# Tuning a minibinder against a DUF2283 protein

The target is a DUF2283 domain-containing protein from the Microgenomates group.

Target sequence: MSVKYYSEDDILVIKLSKTPYDFAEKEGNFVVHFSKNNKPVRIEILKASKFIKETNSSLPVSLRRTFSSV

Starting binder: MKRNEFKRLVLWAAKISDANKKLSKKKRKRLIKFIAKKLNEPEEVIEAQLNLSSESIRIAFMIQILFKGDEEIVDEILDFIDELKNQ

In silico complex, binder last:
């Protein structure tokens, strides 16, 4: 699992696995990409700067470490 | 997770956000404890998530279910919300 923020597009990408994705589902600023076996493989959060700022300390412990500036 | 399961995930997150807004303080505290137990997260973390904007609440909880990969948790939390509303 990896997390990367793309500041030029304001998109936060969370890769859940290395498996190639086949299709996506979207609800507002939340996009999930699924493999052809219908497993979630990638999450994209659009306009992510607000989400990142609001959730700085409230995400699950594993996600908070991934978001660290190290 | 399949496409119809994505619609259920969206509905689930929306119901959490709505319950957070409408429940009494006592019922909201019970909801926090239940969610924390089901997601295996500290109550303080769940409470902090429920203090976010409605959109951020929904995104945070959808992410957590996608990481857990467990649809039974979705049903249990929805049932608990319904029980709280009927008390």
């Amino acid at each position: 699992m990896s997390v990367k923020y793309y500041s030029e597009d304001d998109i936060l990408v969370i890769k859940l696995s290395k498996t190639p994705y086949d299709f996506a589902e979207k609800e507002g600023n939340f996009v999930v990409h699924f493999s052809k076996n219908n497993k979630p493989v990638r999450i994209e959060i659009l306009k992510a700067s607000k989400f990142i700022k609001e959730t700085n300390s409230s995400l699950p412990v594993s996600l908070r470490r991934t978001f660290s500036s190290v | 997770m399949k496409r119809n399961e994505f619609k259920r995930l969206v509905l689930w997150a929306a119901k959490i956000s709505d319950a957070n807004k409408k429940l009494s303080k006592k019922k909201r505290k019970r909801l926090i404890k239940f969610i924390a137990k089901k997601l295996n997260e500290p109550e303080e973390v769940i409470e902090a998530q429920l203090n976010l904007s409605s959109e951020s609440i929904r995104i945070a909880f959808m992410i957590q279910i996608l990481f857990k990969g467990d649809e039974e948790i979705v049903d249990e939390i929805l049932d608990f919300i319904d029980e709280l509303k009927n008390q």

Every structure and every change in binding described here is a computational prediction, and none has been checked by measurement.

## The loop before helix 4 and the binder's helices

Is there any binding penalty from L52M?

Prediction: None, and no bonus either. Binder Leu52 sits in the loop before helix 4 and rests against target Glu54 and Thr55. Methionine, a flexible hydrophobic residue of similar size, keeps both contacts. The starting design remains the reference, meaning the best design so far and the one on which each new mutant is built.

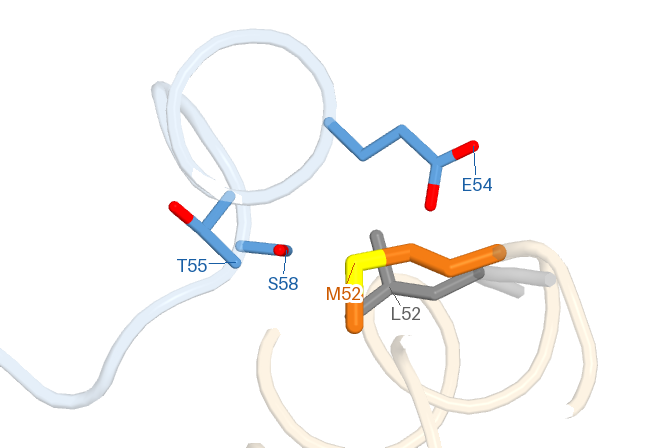
L52M beside target Glu54, Thr55 and Ser58, with the old side chain in gray, the new one in orange and target residues in blue. The close-ups each come from a single predicted structure, whose polar contacts are dashed; the text goes by what most predictions agree on, which may be fewer bonds.

How does binding shift, if at all, with R3K?

Prediction: It stays about the same. In helix 1, binder Arg3 lies against target Phe23 and forms a salt bridge with Glu25. Lysine keeps the positive charge and still touches Glu25, but gives up both the bridge and the Phe23 contact, which suggests that neither contributes much. The reference keeps Arg3.

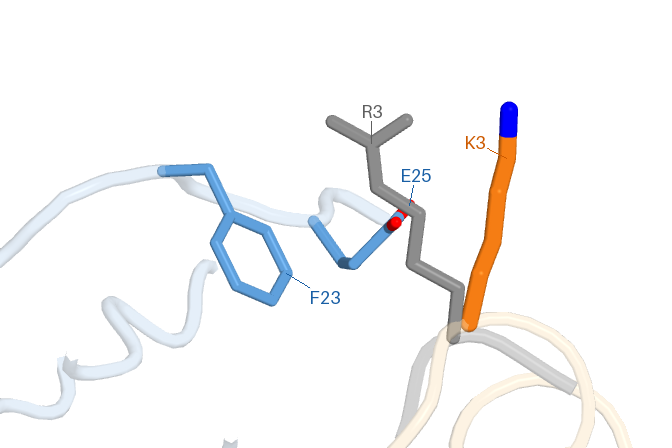
R3K with target Phe23 and Glu25.

I need a binder at least as good as the reference. Does I59L clear that bar?

Prediction: No, it falls short. Binder Ile59, in helix 4, fits against a hydrophobic cluster of target Phe30, Ile45 and Phe51. Leucine reaches both rings but misses target Ile45, and a new contact between binder Ile63 and target Ile14 does not make up the difference. The two side chains are isomers, so shape probably matters here as well as greasiness.

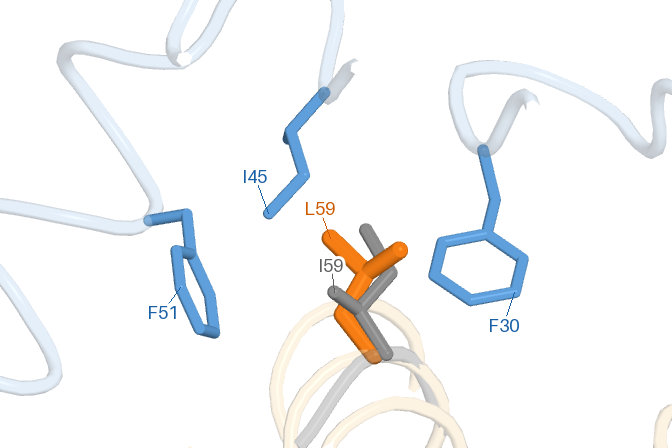
I59L with target Phe30, Ile45 and Phe51.

Is binding better after S56N, or not?

Prediction: It is worse. Binder Ser56, in helix 4, hydrogen-bonds to target Glu54. Asparagine also makes that bond and adds a contact with target Phe51, while binder Phe6 picks up target Phe34. These contacts do not explain the decline, though the larger amide may be harder to accommodate than a hydroxyl.

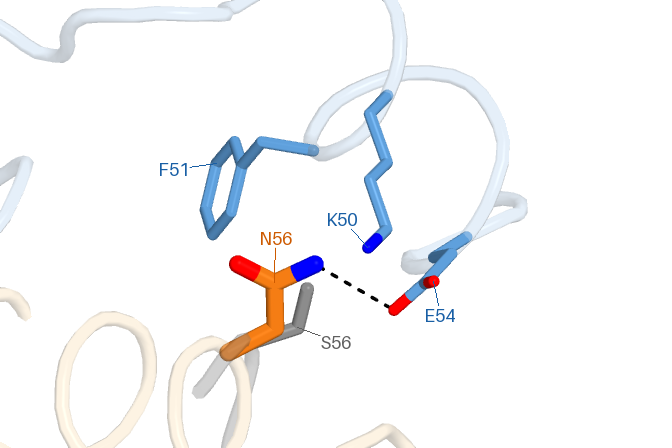
S56N with target Lys50, Phe51 and Glu54.

Would the L52Y mutant outcompete the reference for the target?

Prediction: No, it would plausibly lose by a wide margin. Leucine lies against target Glu54 and Thr55, whereas the tyrosine mutant cannot be placed reliably on the target. Since methionine is tolerated here, a bulky, rigid ring may be more than this loop position can hold.

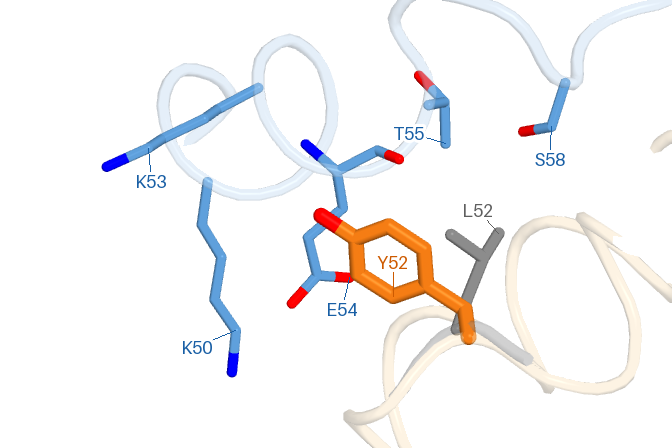
L52Y laid onto the reference's pose, with target Lys50, Lys53, Glu54, Thr55 and Ser58.

Does V10A+L52F+I59P+F67Y carry a binding penalty?

Prediction: Yes, a large one. In the reference, binder Val10 in helix 1 touches target Glu27, and binder Phe67 in helix 4 nestles among target Met1, Ile14, Leu16 and Leu63. The mutant has no dependable pose to compare with that. Proline at 59 could disrupt helix 4 where it meets the hydrophobic cluster, and position 52 again receives a ring, but no single substitution can be blamed.

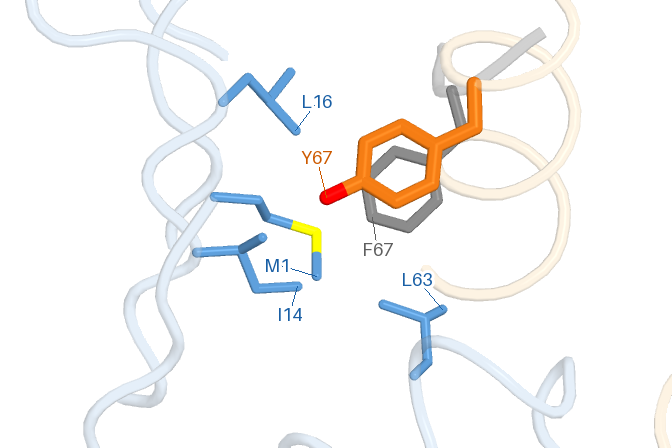
F67Y, with the mutant laid onto the reference's pose, near target Met1, Ile14, Leu16 and Leu63.

Which way does binding move, if at all, with M1S+V10Q+V45Q+E55R?

Prediction: It moves sharply downward. Binder Met1 touches target Phe34 and shares a backbone hydrogen bond with target Asn38, and serine keeps neither. In helix 4, replacing Glu55 with arginine removes a hydrogen bond to target Asn29 and puts a positive charge near target Lys50. Binder Ile59 also loses target Ile45.

There are gains too. Binder Gln10 adds a hydrogen bond to target Glu27, binder Arg58 forms a salt bridge with that same residue, and Gln45 in helix 3 settles against target Ser58, Leu59 and Pro60, which valine only grazes. The losses and the likely charge repulsion seem to outweigh them.

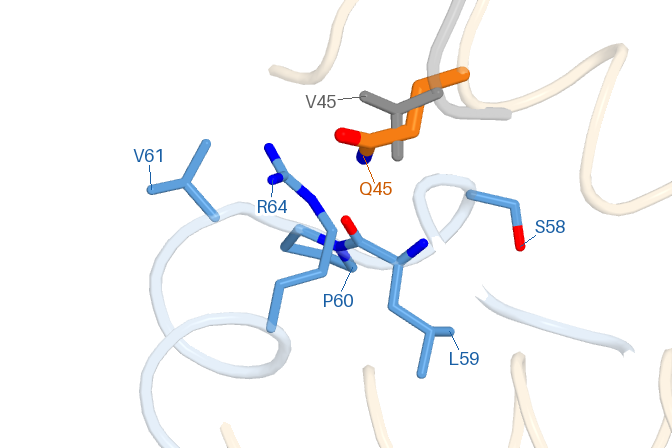
V45Q with target Ser58, Leu59, Pro60, Val61 and Arg64.

Is the S53Q mutant at least as good as the reference?

Prediction: No, it falls far short. Binder Ser53, in the loop before helix 4, hydrogen-bonds to target Glu54, and with glutamine there is no trustworthy bound arrangement. Taken with S56N, this suggests that small polar side chains suit the space around Glu54. The starting design is still the reference.

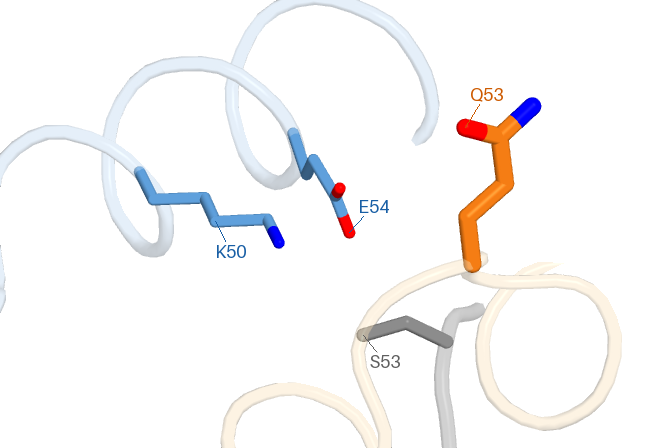
S53Q with target Lys50 and Glu54.

## Around target Pro60 and across the strands

Is binding better after R3K+V45I+L52M+A60M, or not?

Prediction: Better, yes. In helix 4, binder Ala60 hardly reaches target Phe51, while methionine extends to Phe51, Thr55 and Pro60. Binder Ile45, like the valine before it, only skims the target around Ser58 to Arg64. Nearby, binder Glu41 gains a contact with target Val61 and hydrogen bonds to the backbone and side chain of target Ser62.

Binder Lys3 and Met52 make the same contacts as in their single mutants, both of which are neutral. Filling hydrophobic space with Met60 is an attractive explanation, but no mutant isolates it. All four substitutions are carried forward in the new reference.

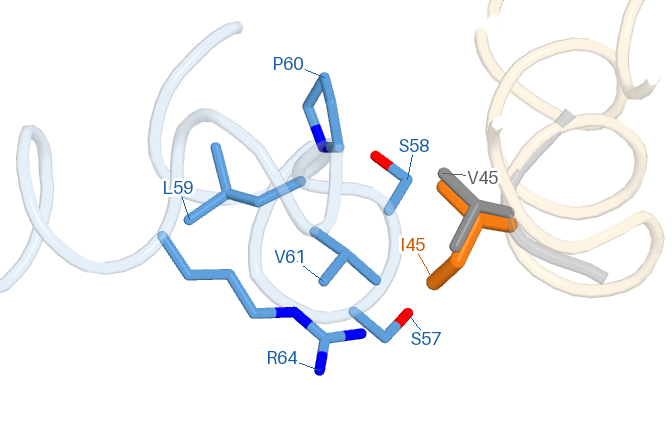
V45I with target Ser57, Ser58, Leu59, Pro60, Val61 and Arg64.

Would K3R+Q49R+E55Q+L66N beat this reference to the target?

Prediction: No, it would plausibly lose badly. Binder Leu66, in helix 4, covers target Phe30, Val32, Pro40 and Ile43, a nonpolar patch that the polar asparagine scarcely engages. Arg49 in helix 3 loses glutamine's hydrogen bond to the backbone of target Ser58, and binder Gln55 loses the bond to target Asn29. Binder Arg3 regains its salt bridge and reaches target Asn38, though binder Met1 and Lys2 lose their links to that residue. The cost may be spread over several sites.

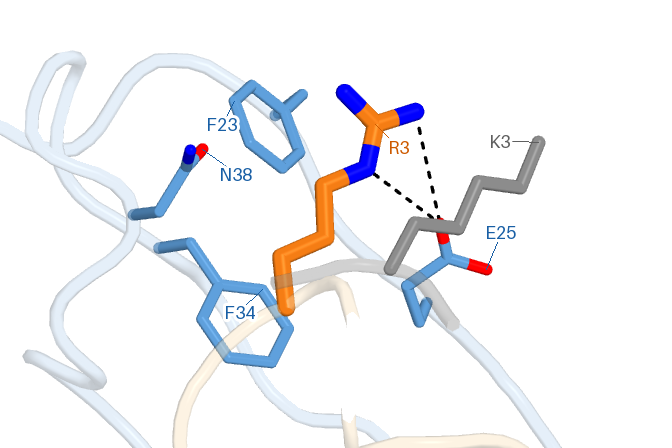
K3R, with the old binder laid onto the new pose, near target Phe23, Glu25, Phe34 and Asn38.

Any binding penalty from E41Y+Q49Y+E55D+L66A?

Prediction: Yes, a heavy one. Tyrosine at binder loop position 41 abandons glutamate's hydrogen bonds to target Val61 and Ser62. Binder Tyr49 trades the bond to target Ser58 for contacts with Leu59 and Leu63, and the shorter Asp55 no longer reaches target Asn29. Binder Ala66 keeps only Pro40 from the target's nonpolar patch. The whole pose shifts, plausibly because so many anchors go at once.

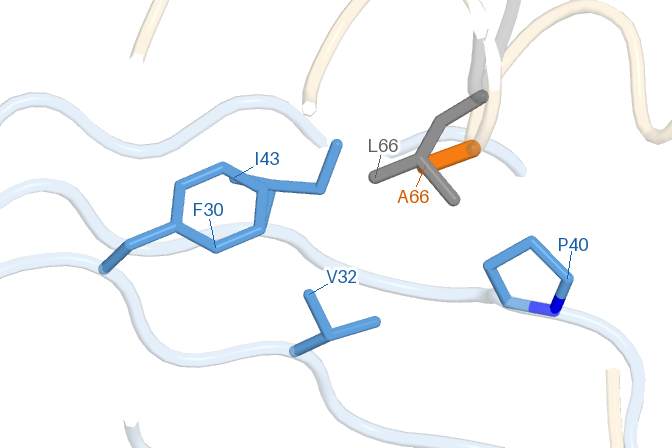
L66A with target Phe30, Val32, Pro40 and Ile43.

How does binding respond, if at all, to K2F+S53G+I59V+F67S?

Prediction: It shifts downward. Binder Phe2 still touches target Asn38, and binder Val59 keeps all of isoleucine's partners. Gly53, however, has no hydroxyl to offer target Glu54, and Ser67 gives up the ring's hydrophobic contacts, merely brushing target Leu16. Those two losses are the likeliest causes, although their effects cannot be separated.

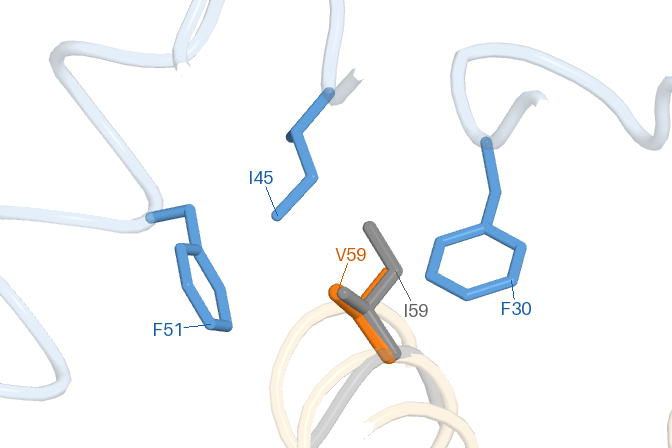
I59V with target Phe30, Ile45 and Phe51.

## Helix 3 and the edges of the interface

Does A48P meet the bar set by the reference?

Prediction: No, it falls short. Binder Ala48, in helix 3, leans on target Ser58, and proline makes only a glancing contact there. Binder Glu41 also loses its contact with target Val61 and its hydrogen bonds to Ser62. Proline restricts the backbone and lacks an amide hydrogen, so it may distort the helix and displace the preceding loop.

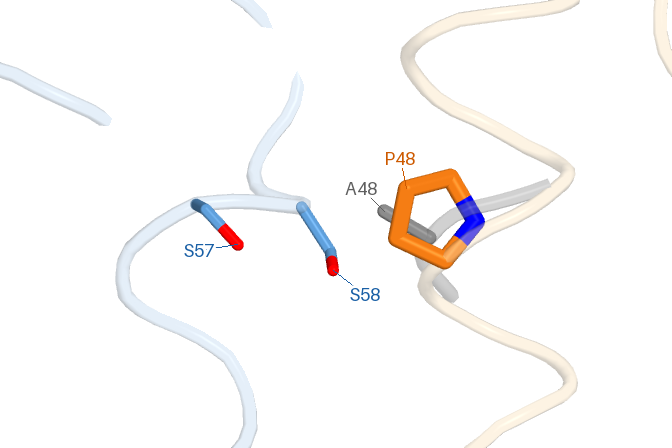
A48P with target Ser57 and Ser58.

Is binding better after K3R alone, or not?

Prediction: No better, and essentially unchanged. Arginine turns lysine's simple contact with target Glu25 back into a salt bridge, while binder Lys2 loses touch with target Asn38. Once again, either positive residue seems to serve. The reference keeps Lys3.

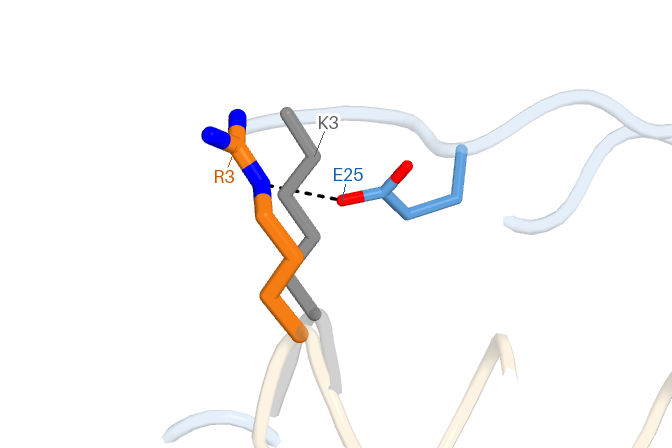
K3R with target Glu25.

Would F6Y+E41D+E55M+L66E outcompete the reference?

Prediction: No, it would plausibly trail far behind. Binder Phe6, in helix 1, spans target Glu25, Lys26, Glu27, Phe30 and Val32, whereas tyrosine meets Phe30, Val32 and Phe34. Binder Asp41 and Met55 lose the hydrogen bonds their glutamates make, and binder Met1 lets go of target Phe34 and Asn38. Binder Glu66 hardly engages leucine's nonpolar patch, where burying a charge would probably be costly. Any of these changes could contribute.

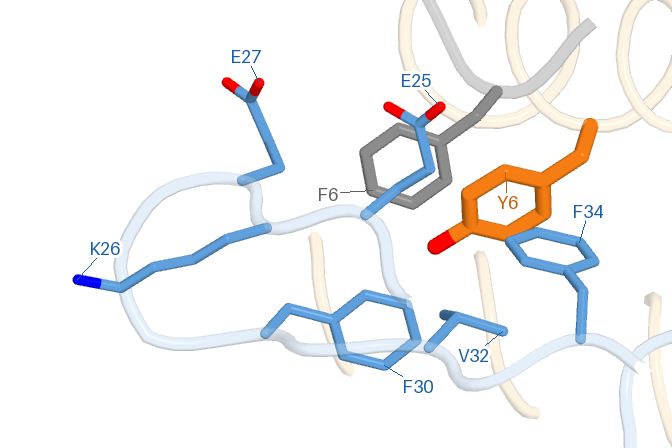
F6Y with target Glu25, Lys26, Glu27, Phe30, Val32 and Phe34.

Is there a binding penalty from V10T+P42F+I45L+Q49V?

Prediction: Yes, a severe one. In the reference, binder Val10 touches target Glu27, binder loop residue Pro42 rests on target Val61, and binder Ile45 skims the same target region. The mutant's placement is too uncertain to read contacts from. Valine at 49 cannot make glutamine's side-chain hydrogen bond to target Ser58, and losing Pro42 may loosen the loop, but both explanations are conjecture.

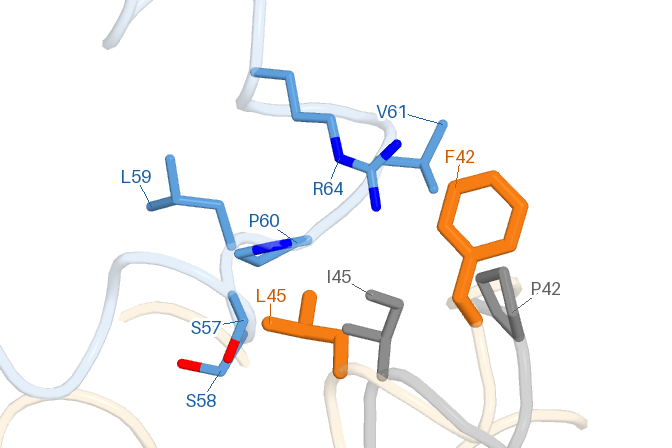
I45L and P42F, laid onto the reference's pose, with target Ser57 through Val61 and Arg64.

How does binding shift, if at all, with A48G?

Prediction: It shifts upward. Removing alanine's methyl group leaves binder position 48 with little contact to target Ser58, but binder Ile45 now settles against that serine. Proline also loosens the direct contact and fares worse, so that loss alone cannot be the reason. Glycine may give helix 3 room to seat itself while preserving the Glu41 hydrogen bonds that the proline mutant loses. A48G is carried forward.

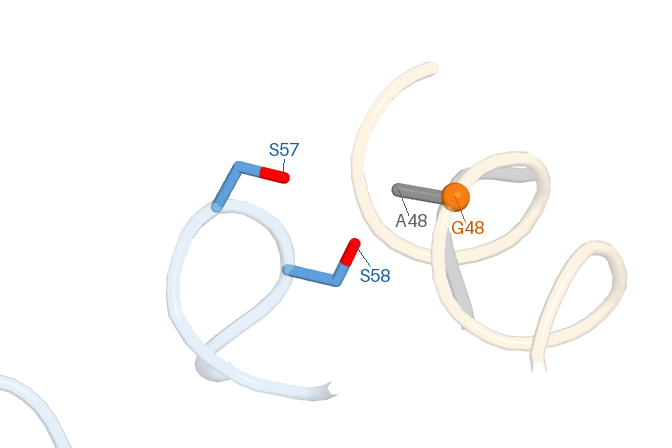
A48G with target Ser57 and Ser58.

## The whole interface

The best design overall is the starting binder with R3K+V45I+A48G+L52M+A60M. It is predicted to bind better than the start, and its interface is modelled with confidence.

Final binder: MKKNEFKRLVLWAAKISDANKKLSKKKRKRLIKFIAKKLNEPEEIIEGQLNMSSESIRIMFMIQILFKGDEEIVDEILDFIDELKNQ

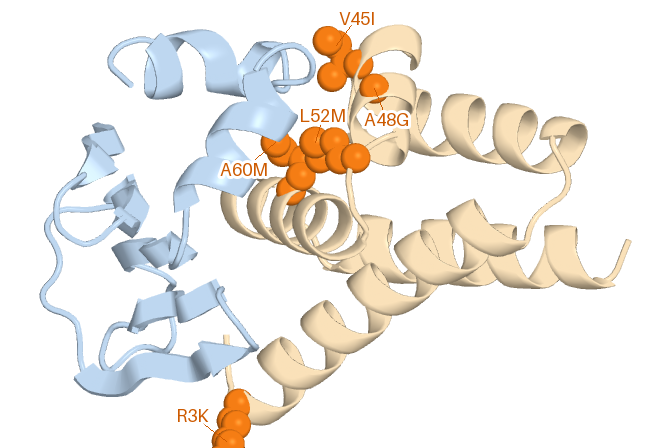
The final complex, with the target in pale blue, the binder in pale orange and side chains that differ from the start as orange spheres.

The predictions favor a hydrophobic face on binder helix 4, made of Ile59, Met60, Met62, Ile63, Leu66 and Phe67, covering target Phe30, Phe51 and their nonpolar neighbors. Binder Met1 and Phe6 extend that coverage along the target's strands. Position 52 accepts leucine or methionine, position 3 accepts lysine or arginine, and glycine does best of the residues tried at 48.

Around this core, the favored designs keep well-matched hydrogen bonds: binder Ser53 and Ser56 to target Glu54, binder Gln49 to target Ser58, binder Glu55 to target Asn29, and binder Glu41 to target Val61 and Ser62.

The predictions argue against larger amides at binder positions 53 and 56, tyrosine at 52, leucine at 59 and proline at 48. Small or polar residues at 66 and 67 and replacements for Glu41 or Glu55 also look unfavorable, though that evidence comes only from combined substitutions.